The starting design was a nanobody modelled against a DUF503 domain-containing protein from a Marinimicrobia bacterium. It sat across the target's strands and neighbouring loops, using all three CDRs and part of its framework.

Target sequence: MTIGFLKLDIYLPGASSMKDKRSVVNSIKSRVRNKYNVSIAETEPNNYWGKVSLGIATINDSYSVVSNTLADIEKFIETNFSVVIMGRTVEYL

Starting nanobody: QVQLQESGGGLVQAGGSLRLSCAASGSDDDGLVTGWYRQAPGKQRELLASILSGGRTQYADSVKDRFTISRDNAKNTVYLQINSLKPEDTAVYYCNSVYEDPGGPWYPYWGQGTQVTVSS

This is the structural model for those sequences.
């Protein structure tokens, strides 16, 4: 049994307000939840609309399924949204 | 105080190529990330490609096979090679770099843009 946690730090170049940030973040969360069996949430709230940190967690009995799922989600965010992934960390438990 | 200057735009026939340059001044440090964007009249600004200070790149699917982003650290310049140009690539192309003070927020800077016009 493996638990995986992925943290992404994301630059939002198209956002010019906290309302824009909320819209983009909600869209990412919704589309990721609809496609993948994961928990996703904004971590480390901040006052700057150009930055968001997202935490993504999943569990499976297979390490490779956890690892591949998290890699697929990172790529899905990168290619389906006009956002820039600035940093990532991954942990397995 | 960071200033970005785009160059390399112009008029080109379909099928041609251009190399756009984004030169940064006003900082001794590299930006955390530099990205190229474009905006056609009446459309939203579109992210095309980005490059992190460590060299990791990211591309929009729409341009992945035709565009290449690269960095010359010695010149503090980021390039976008745009090949196999089509009339729908006509737009103003912008670069954007993000900087950070230690422990501070991210500071994005935008260039003024360079026009790319592709004729048939």
């Amino acid at each position: 049994m493996t638990i995986g946690f992925l943290k992404l730090d994301i630059y939002l170049p198209g956002a010019s307000s906290m309302k824009d940030k909320r819209s983009v973040v909600n869209s990412i969360k919704s589309r990721v939840r609809n496609k993948y069996n994961v928990s996703i949430a904004e971590t480390e709230p901040n006052n700057y609309w150009g930055k968001v940190s997202l935490g993504i967690a999943t569990i499976n009995d297979s390490y490779s399924v956890v690892s591949n799922t998290l890699a697929d989600i990172e790529k899905f965010i990168e290619t389906n949204f006009s956002v820039v992934i600035m940093g990532r960390t991954v942990e397995y438990l | 105080q960071v200033q970005l200057q785009e160059s390399g735009g112009g008029l080109v026939q379909a099928g041609g190529s251009l190399r756009l340059s984004c030169a940064a001044s006003g900082s001794d440090d590299d930006g955390l990330v530099t990205g190229w964007y474009r905006q056609a009249p009446g459309k939203q600004r579109e992210l095309l490609a980005s490059i992190l200070s460590g060299g990791r790149t990211q591309y929009a699917d729409s341009v992945k096979d035709r565009f290449t982003i690269s960095r010359d650290n010695a010149k503090n310049t980021v390039y976008l090679q745009i090949n196999s140009l089509k009339p729908e690539d006509t737009a103003v192309y912008y670069c954007n770099s993000v900087y950070e003070d230690p422990g501070g927020p991210w500071y994005p800077y935008w260039g003024q843009g360079t026009q790319v016009t592709v004729s048939s």

Residues are numbered sequentially along each chain, without an antibody numbering scheme. In CDR1, L32 and V33 rested on the target's M86. From CDR2, S50 and L52 met the target's V84 and M86, while R56 and Q58 made polar contacts nearby. In CDR3, N96, V98, W106 and P108 gathered around the target's Y11. Framework residues Y37 and L47 extended the interface to the target's P13, S82 and V84.

Every structure here, and every gain, loss or lack of change, is a computational estimate rather than a measurement. Each variant was made from, and compared with, the best design so far, called the reference.

The first variant was L32F/Q58M. The binder's L32 had rested on the target's M86, while Q58 lay against E78 and hydrogen-bonded to the backbone of V83 and I85. The pair was predicted to be highly damaging, and no reliable bound arrangement emerged. Methionine cannot reproduce glutamine's hydrogen bonds, and phenylalanine may have crowded its site, but the effects could not be separated.

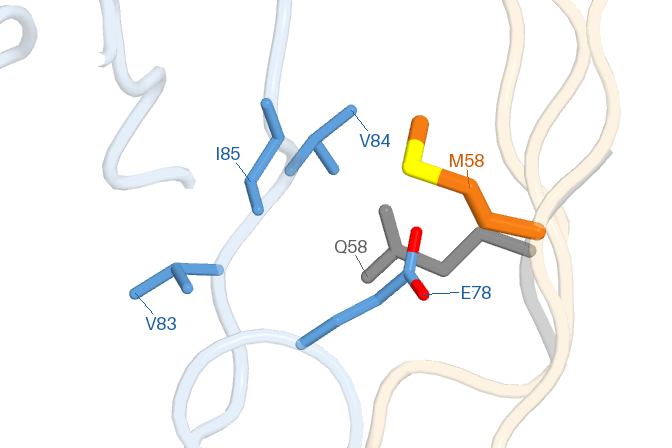
Q58M near the target's E78, V83, V84 and I85, with the old side chain gray, the new one orange and target residues blue, as in the other close-ups. Each close-up shows one of several predicted models, with close polar atoms joined by dashes; the text counts only contacts that most of the models share.

P108K replaced a CDR3 proline that lay against the target's Y11. This variant was expected to be a much weaker binder, and its position on the target became uncertain. A long, positively charged side chain may suit this spot poorly. Losing proline's rigidity was another possible cost, although one replacement could not establish that proline itself was needed.

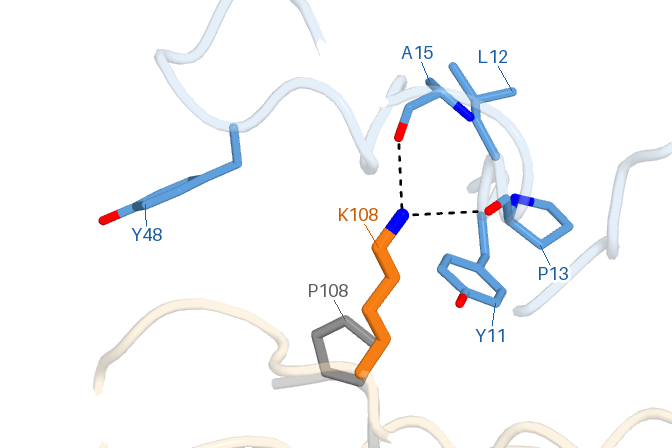
P108K with the target's Y11, L12, P13, A15 and Y48.

In CDR2, R56L exchanged an arginine that formed salt bridges with the target's E74 and E78. The replacement was predicted to be harmful. Leucine found no lasting contact, and the binder's W106 also slipped off the target's I10. A shorter, nonpolar side chain probably had little to offer a site that called for reach and polar groups.

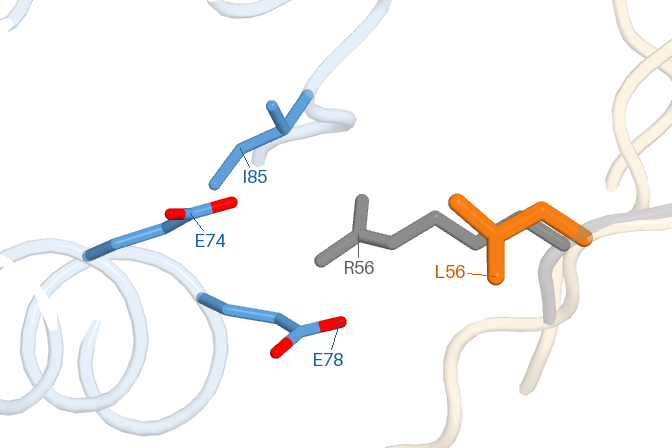
R56L with the target's E74, E78 and I85.

N96M/P108K altered two binder residues that touched the target's Y11, with N96 also hydrogen-bonding to it. A far weaker binder was expected, and the complex could not be modelled with confidence. Since P108K had done as much alone, this said little about methionine at 96.

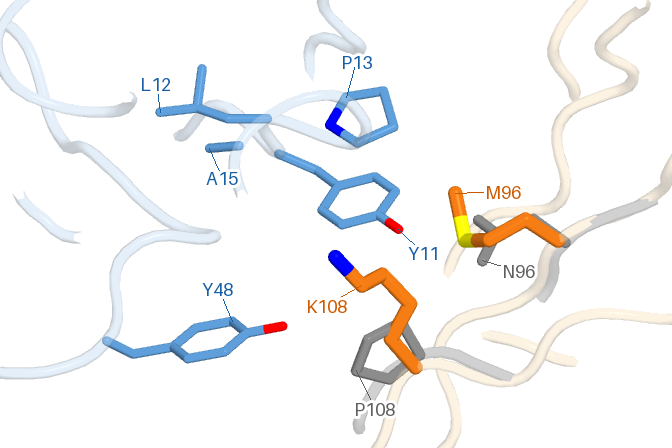
N96M/P108K laid onto the reference pose, with the target's Y11, L12, P13, A15 and Y48.

Q58N/N96R changed the glutamine that bonded to the backbone of the target's V83 and I85, along with the asparagine that bonded to Y11. Together they were predicted to be severely harmful, leaving no dependable pose. Asparagine keeps glutamine's amide but may be too short to reach the same partners, while arginine at 96 adds bulk and charge. Either could have been responsible.

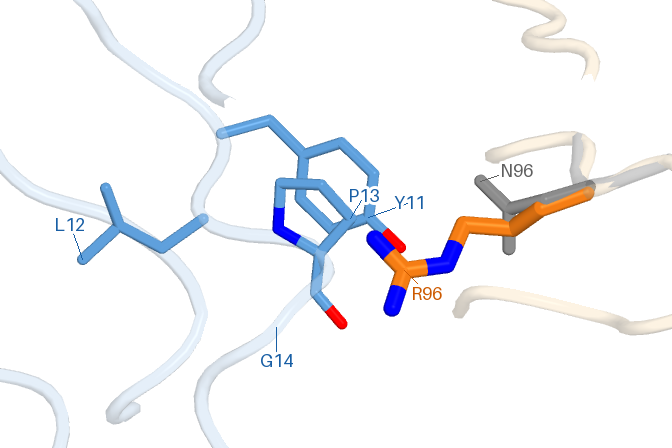
N96R laid onto the reference pose, with the target's Y11, L12, P13 and G14.

S50R put arginine in place of a small CDR2 serine that touched the target's V84. It was predicted to be damaging. Arginine still met V84, and new hydrogen bonds linked the binder's R56 to the target's I85 backbone and the W106 backbone to the target's Y48. However, the binder's Y37, L47 and L52 lost their packing on P13, V84 and M86, respectively. The large side chain seems to have wedged part of the interface apart.

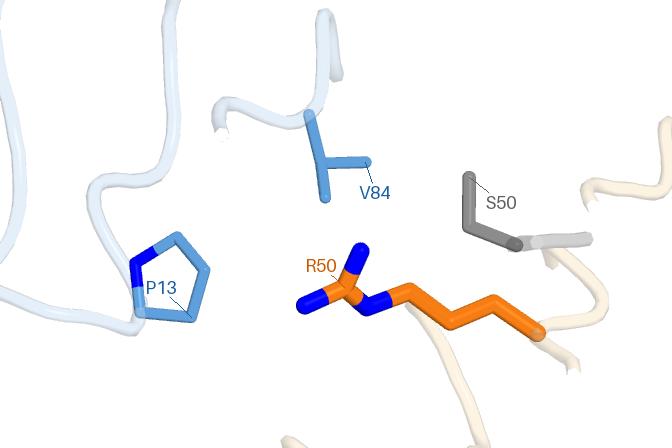
S50R with the target's P13 and V84.

Q58R tested position 58 alone, where glutamine lay against the target's E78 and bonded to the backbone of V83 and I85. The result was expected to be a weaker binder. Arginine formed a salt bridge with E78, and the binder's W106 backbone again bonded to the target's Y48, but the bonds to V83 and I85 disappeared. An amide can both donate and accept hydrogen bonds, whereas arginine's side chain only donates. That pairing with the target's backbone was apparently worth more than a salt bridge.

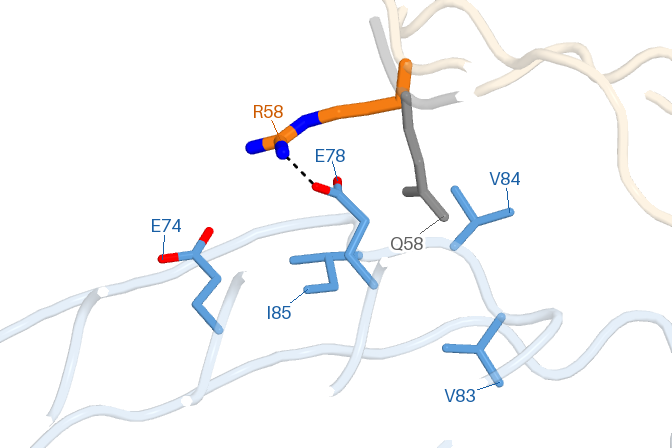
Q58R with the target's E74, E78, V83, V84 and I85.

V33Y/P108Y introduced tyrosines where the binder's V33 had touched the target's M86 and P108 had touched Y11. The combination was predicted to be harmful. Both rings found partners, with Y33 reaching Y11, V84 and M86, and Y108 reaching Y11 and G50. Meanwhile, the binder's L47 and S50 came away from V84, and Q58 lost its bond to the V83 backbone. One or both rings probably gained contact by displacing residues that already fitted well.

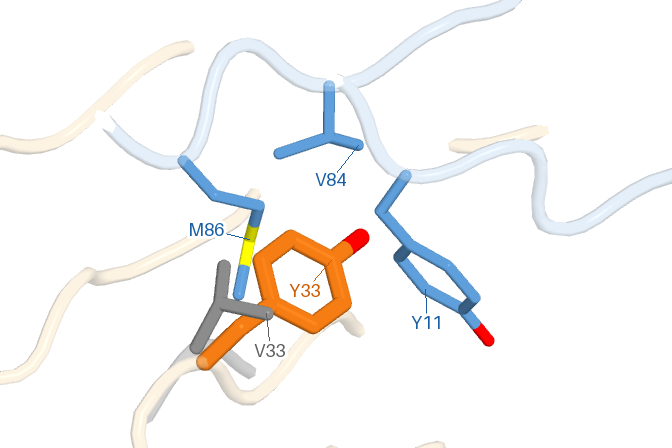
V33Y with the target's Y11, V84 and M86.

G31P replaced a CDR1 glycine that had no consistent contact with the target. It was predicted to be advantageous and was carried forward into a new reference. Proline stayed clear of the target too, so the contacts did not explain the gain. Exchanging the most flexible residue for the most constrained may have steadied the loop in a useful shape.

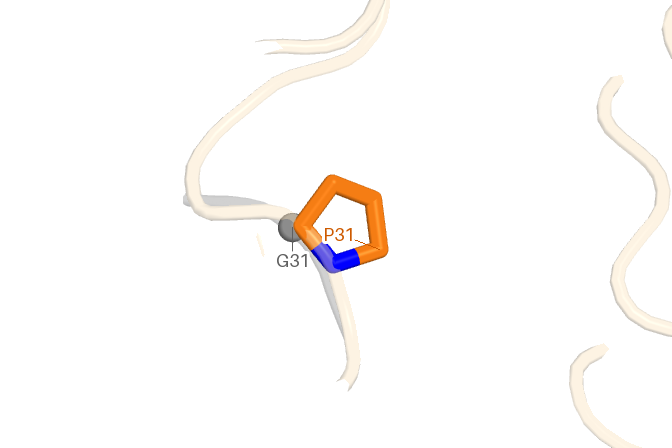
G31P, with no target residue close enough to be drawn.

N96L replaced only the binder asparagine that hydrogen-bonded to the target's Y11. A much weaker binder was expected, with no convincing placement on the target. Leucine is close to asparagine in size, but its side chain cannot hydrogen-bond. This pointed to the polar link with Y11, rather than the filling of space, as the job of position 96.

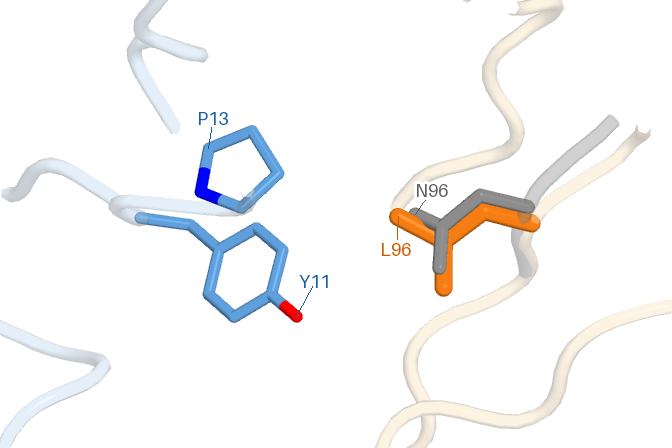
N96L with the target's Y11 and P13.

L52F/N96S/P108K changed the binder's leucine on the target's M86, its asparagine bonded to Y11 and its proline against Y11. The set was predicted to be very damaging, and again the pose was unreliable. P108K had already produced that result in the starting design, so neither phenylalanine at 52 nor serine at 96 could be judged.

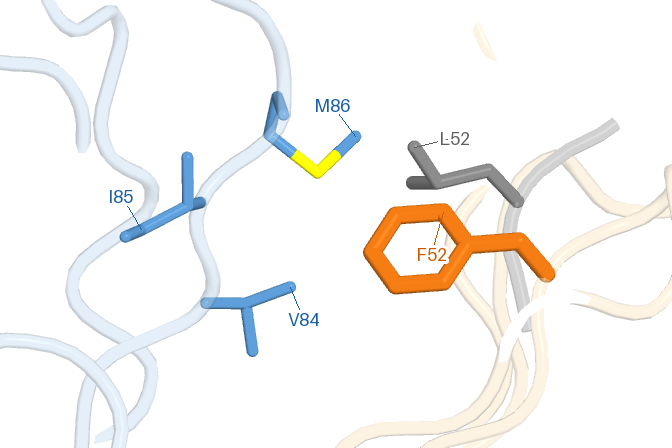
L52F with the target's V84, I85 and M86.

S50A/P105Y replaced the binder's serine against the target's V84 and a CDR3 proline that made no regular contact. This variant was expected to be a stronger binder and became the reference, with G31P retained. Alanine kept the V84 contact, Y105 had no stable partner, and the binder's L47 backbone gained a hydrogen bond to the target's S82. A small nonpolar side chain plausibly suits valine, though the gain belonged to the pair. The binder's R56 lost its salt bridges to E74 and E78, so the earlier cost of R56L may have involved more than those bridges.

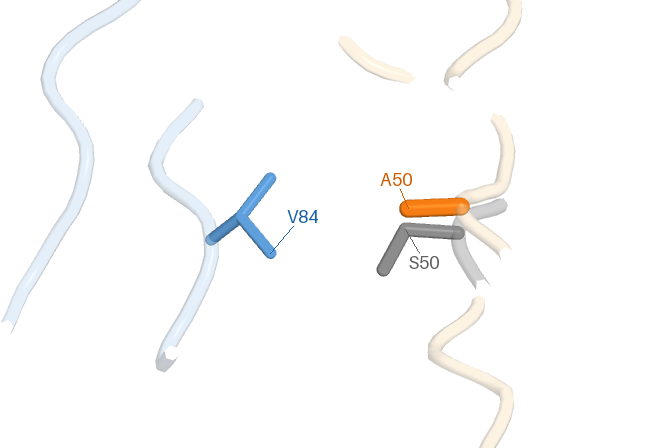
S50A with the target's V84.

L32I rearranged the branching of a CDR1 side chain that rested on the target's M86. It was predicted to be harmless but brought no gain, and the reference stood. Isoleucine kept the contact, suggesting that either aliphatic shape could serve there.

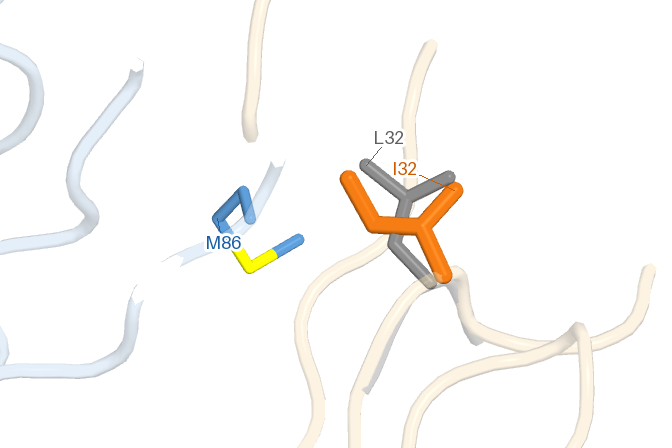
L32I with the target's M86.

Y105A/Y107W changed two CDR3 tyrosines, of which Y105 had no persistent contact and Y107 only grazed the target's Y48. The pair was predicted to be tolerated, with essentially no change, and was not kept. Neither new residue held on to the target, and the binder's K64 came near the target's like-charged K75. Both positions seemed peripheral in this pose. The result also hinted that alanine at 50 had contributed more than tyrosine at 105, without isolating either.

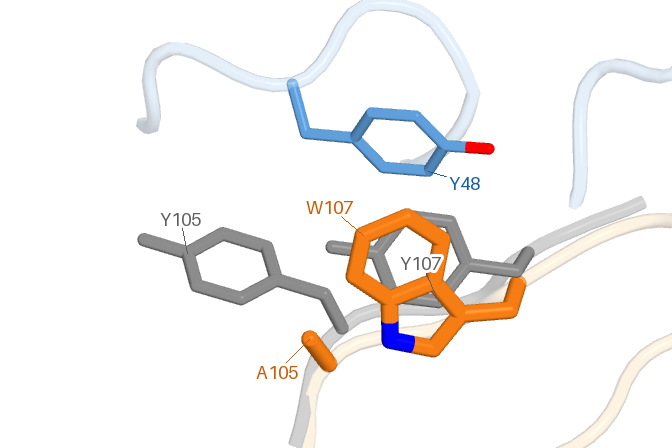
Y105A/Y107W with the target's Y48.

V98L lengthened a CDR3 side chain that now packed only on the target's Y11. Binding was expected to be about as strong as before, and the reference stayed. Leucine kept that contact, the binder's V33 reached Y11, and its D61 made a backbone-to-backbone hydrogen bond with the target's T79. In exchange, the binder's L47, N96 and W106 lost packing on V84, Y11 and I10, respectively. The gains and losses apparently balanced.

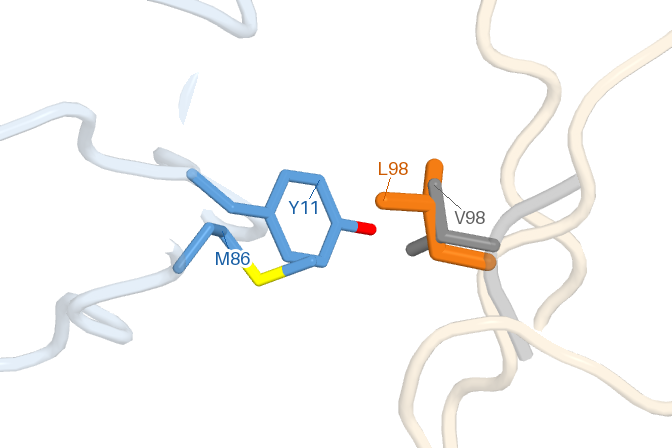
V98L with the target's Y11 and M86.

L32F/V98W placed aromatic rings where the binder's leucine had met the target's M86 and its valine had met Y11. The replacements were predicted to be strongly harmful, and no trustworthy complex was obtained. Each position had accepted another aliphatic residue, so excess bulk was a likely cause. Both variants containing L32F had now lost their pose, but it was never tested alone.

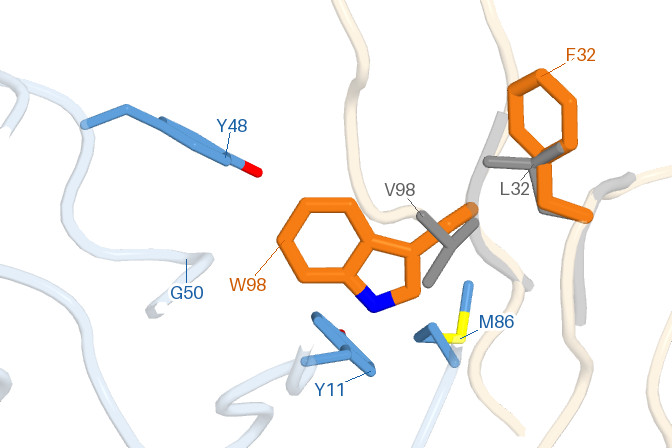
L32F/V98W laid onto the reference pose, with the target's Y11, Y48, G50 and M86.

V98A/W106I/P108E changed three CDR3 residues that touched the target's Y11. The binder's W106 also spanned I10, K51 and M86, and its backbone bonded to Y48. The trio was predicted to be helpful and became the reference. A98 still touched Y11, while I106 packed on Y11 and Y48 and kept the backbone bond. E108 hydrogen-bonded to Y11 and to the backbone of the target's G14.

Elsewhere, the binder's V33 moved from M86 to Y11 and V84, and D61 bonded to the T79 backbone, while L47 and N96 lost packing on V84 and Y11, respectively. Smaller side chains may have let CDR3 settle more closely. Glutamate can accept hydrogen bonds where lysine cannot, which may explain their different fortunes at 108, and proline was evidently dispensable in this setting. No single replacement could be given the credit.

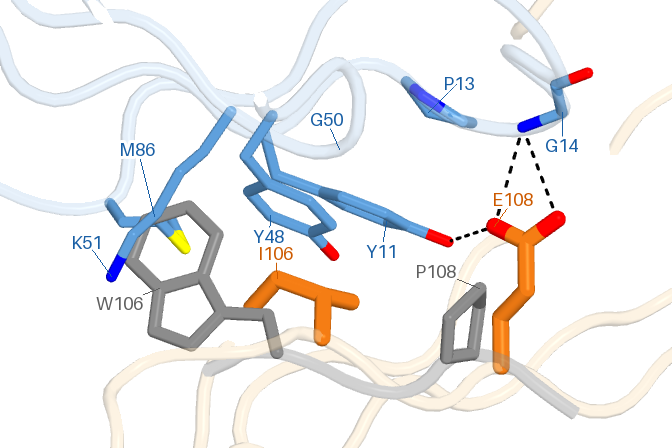
W106I/P108E with the target's Y11, P13, G14, Y48, G50, K51 and M86.

That variant was the best overall. Carrying G31P/S50A/V98A/P105Y/W106I/P108E, it was expected to be a much stronger binder than the start, and its interface was modelled with confidence. In this model the binder's E100 formed a salt bridge with the target's K51, Y105 lay against Y48, W110 joined Y37 on P13, and R56 bonded to the I85 backbone.

Final nanobody: QVQLQESGGGLVQAGGSLRLSCAASGSDDDPLVTGWYRQAPGKQRELLAAILSGGRTQYADSVKDRFTISRDNAKNTVYLQINSLKPEDTAVYYCNSAYEDPGGYIYEYWGQGTQVTVSS

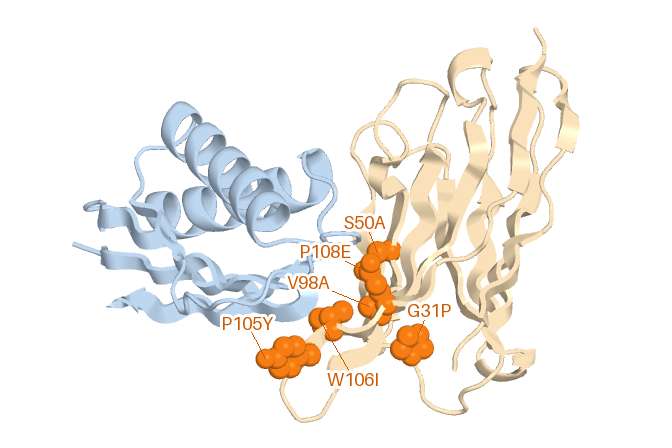
The whole final complex, with the target pale blue, the binder pale orange and side chains that differ from the start shown as orange spheres.

For this target, the predictions favor a close fit around Y11 and along the stretch from V83 to M86. At the target's Y11, they favor hydrogen bonds from the binder's N96 and E108, with compact nonpolar side chains at 33, 98 and 106, although the choices at 98, 106 and 108 were supported only as a group. Along the other stretch, they favor glutamine at binder position 58 to pair with the target's backbone, a small residue at 50 against V84, leucine at 52 against M86 and arginine at 56. Proline at 31 was favored without touching the target.

The predictions argue against lysine at binder position 108, arginine at 50 or 58, and leucine at 56 or 96. Aromatic replacements at 32, 33, 98 and 108 also deserve caution, though they were tried only in combinations. Added bulk or a new salt bridge was not favored when it cost the backbone hydrogen bonds and close packing already in place.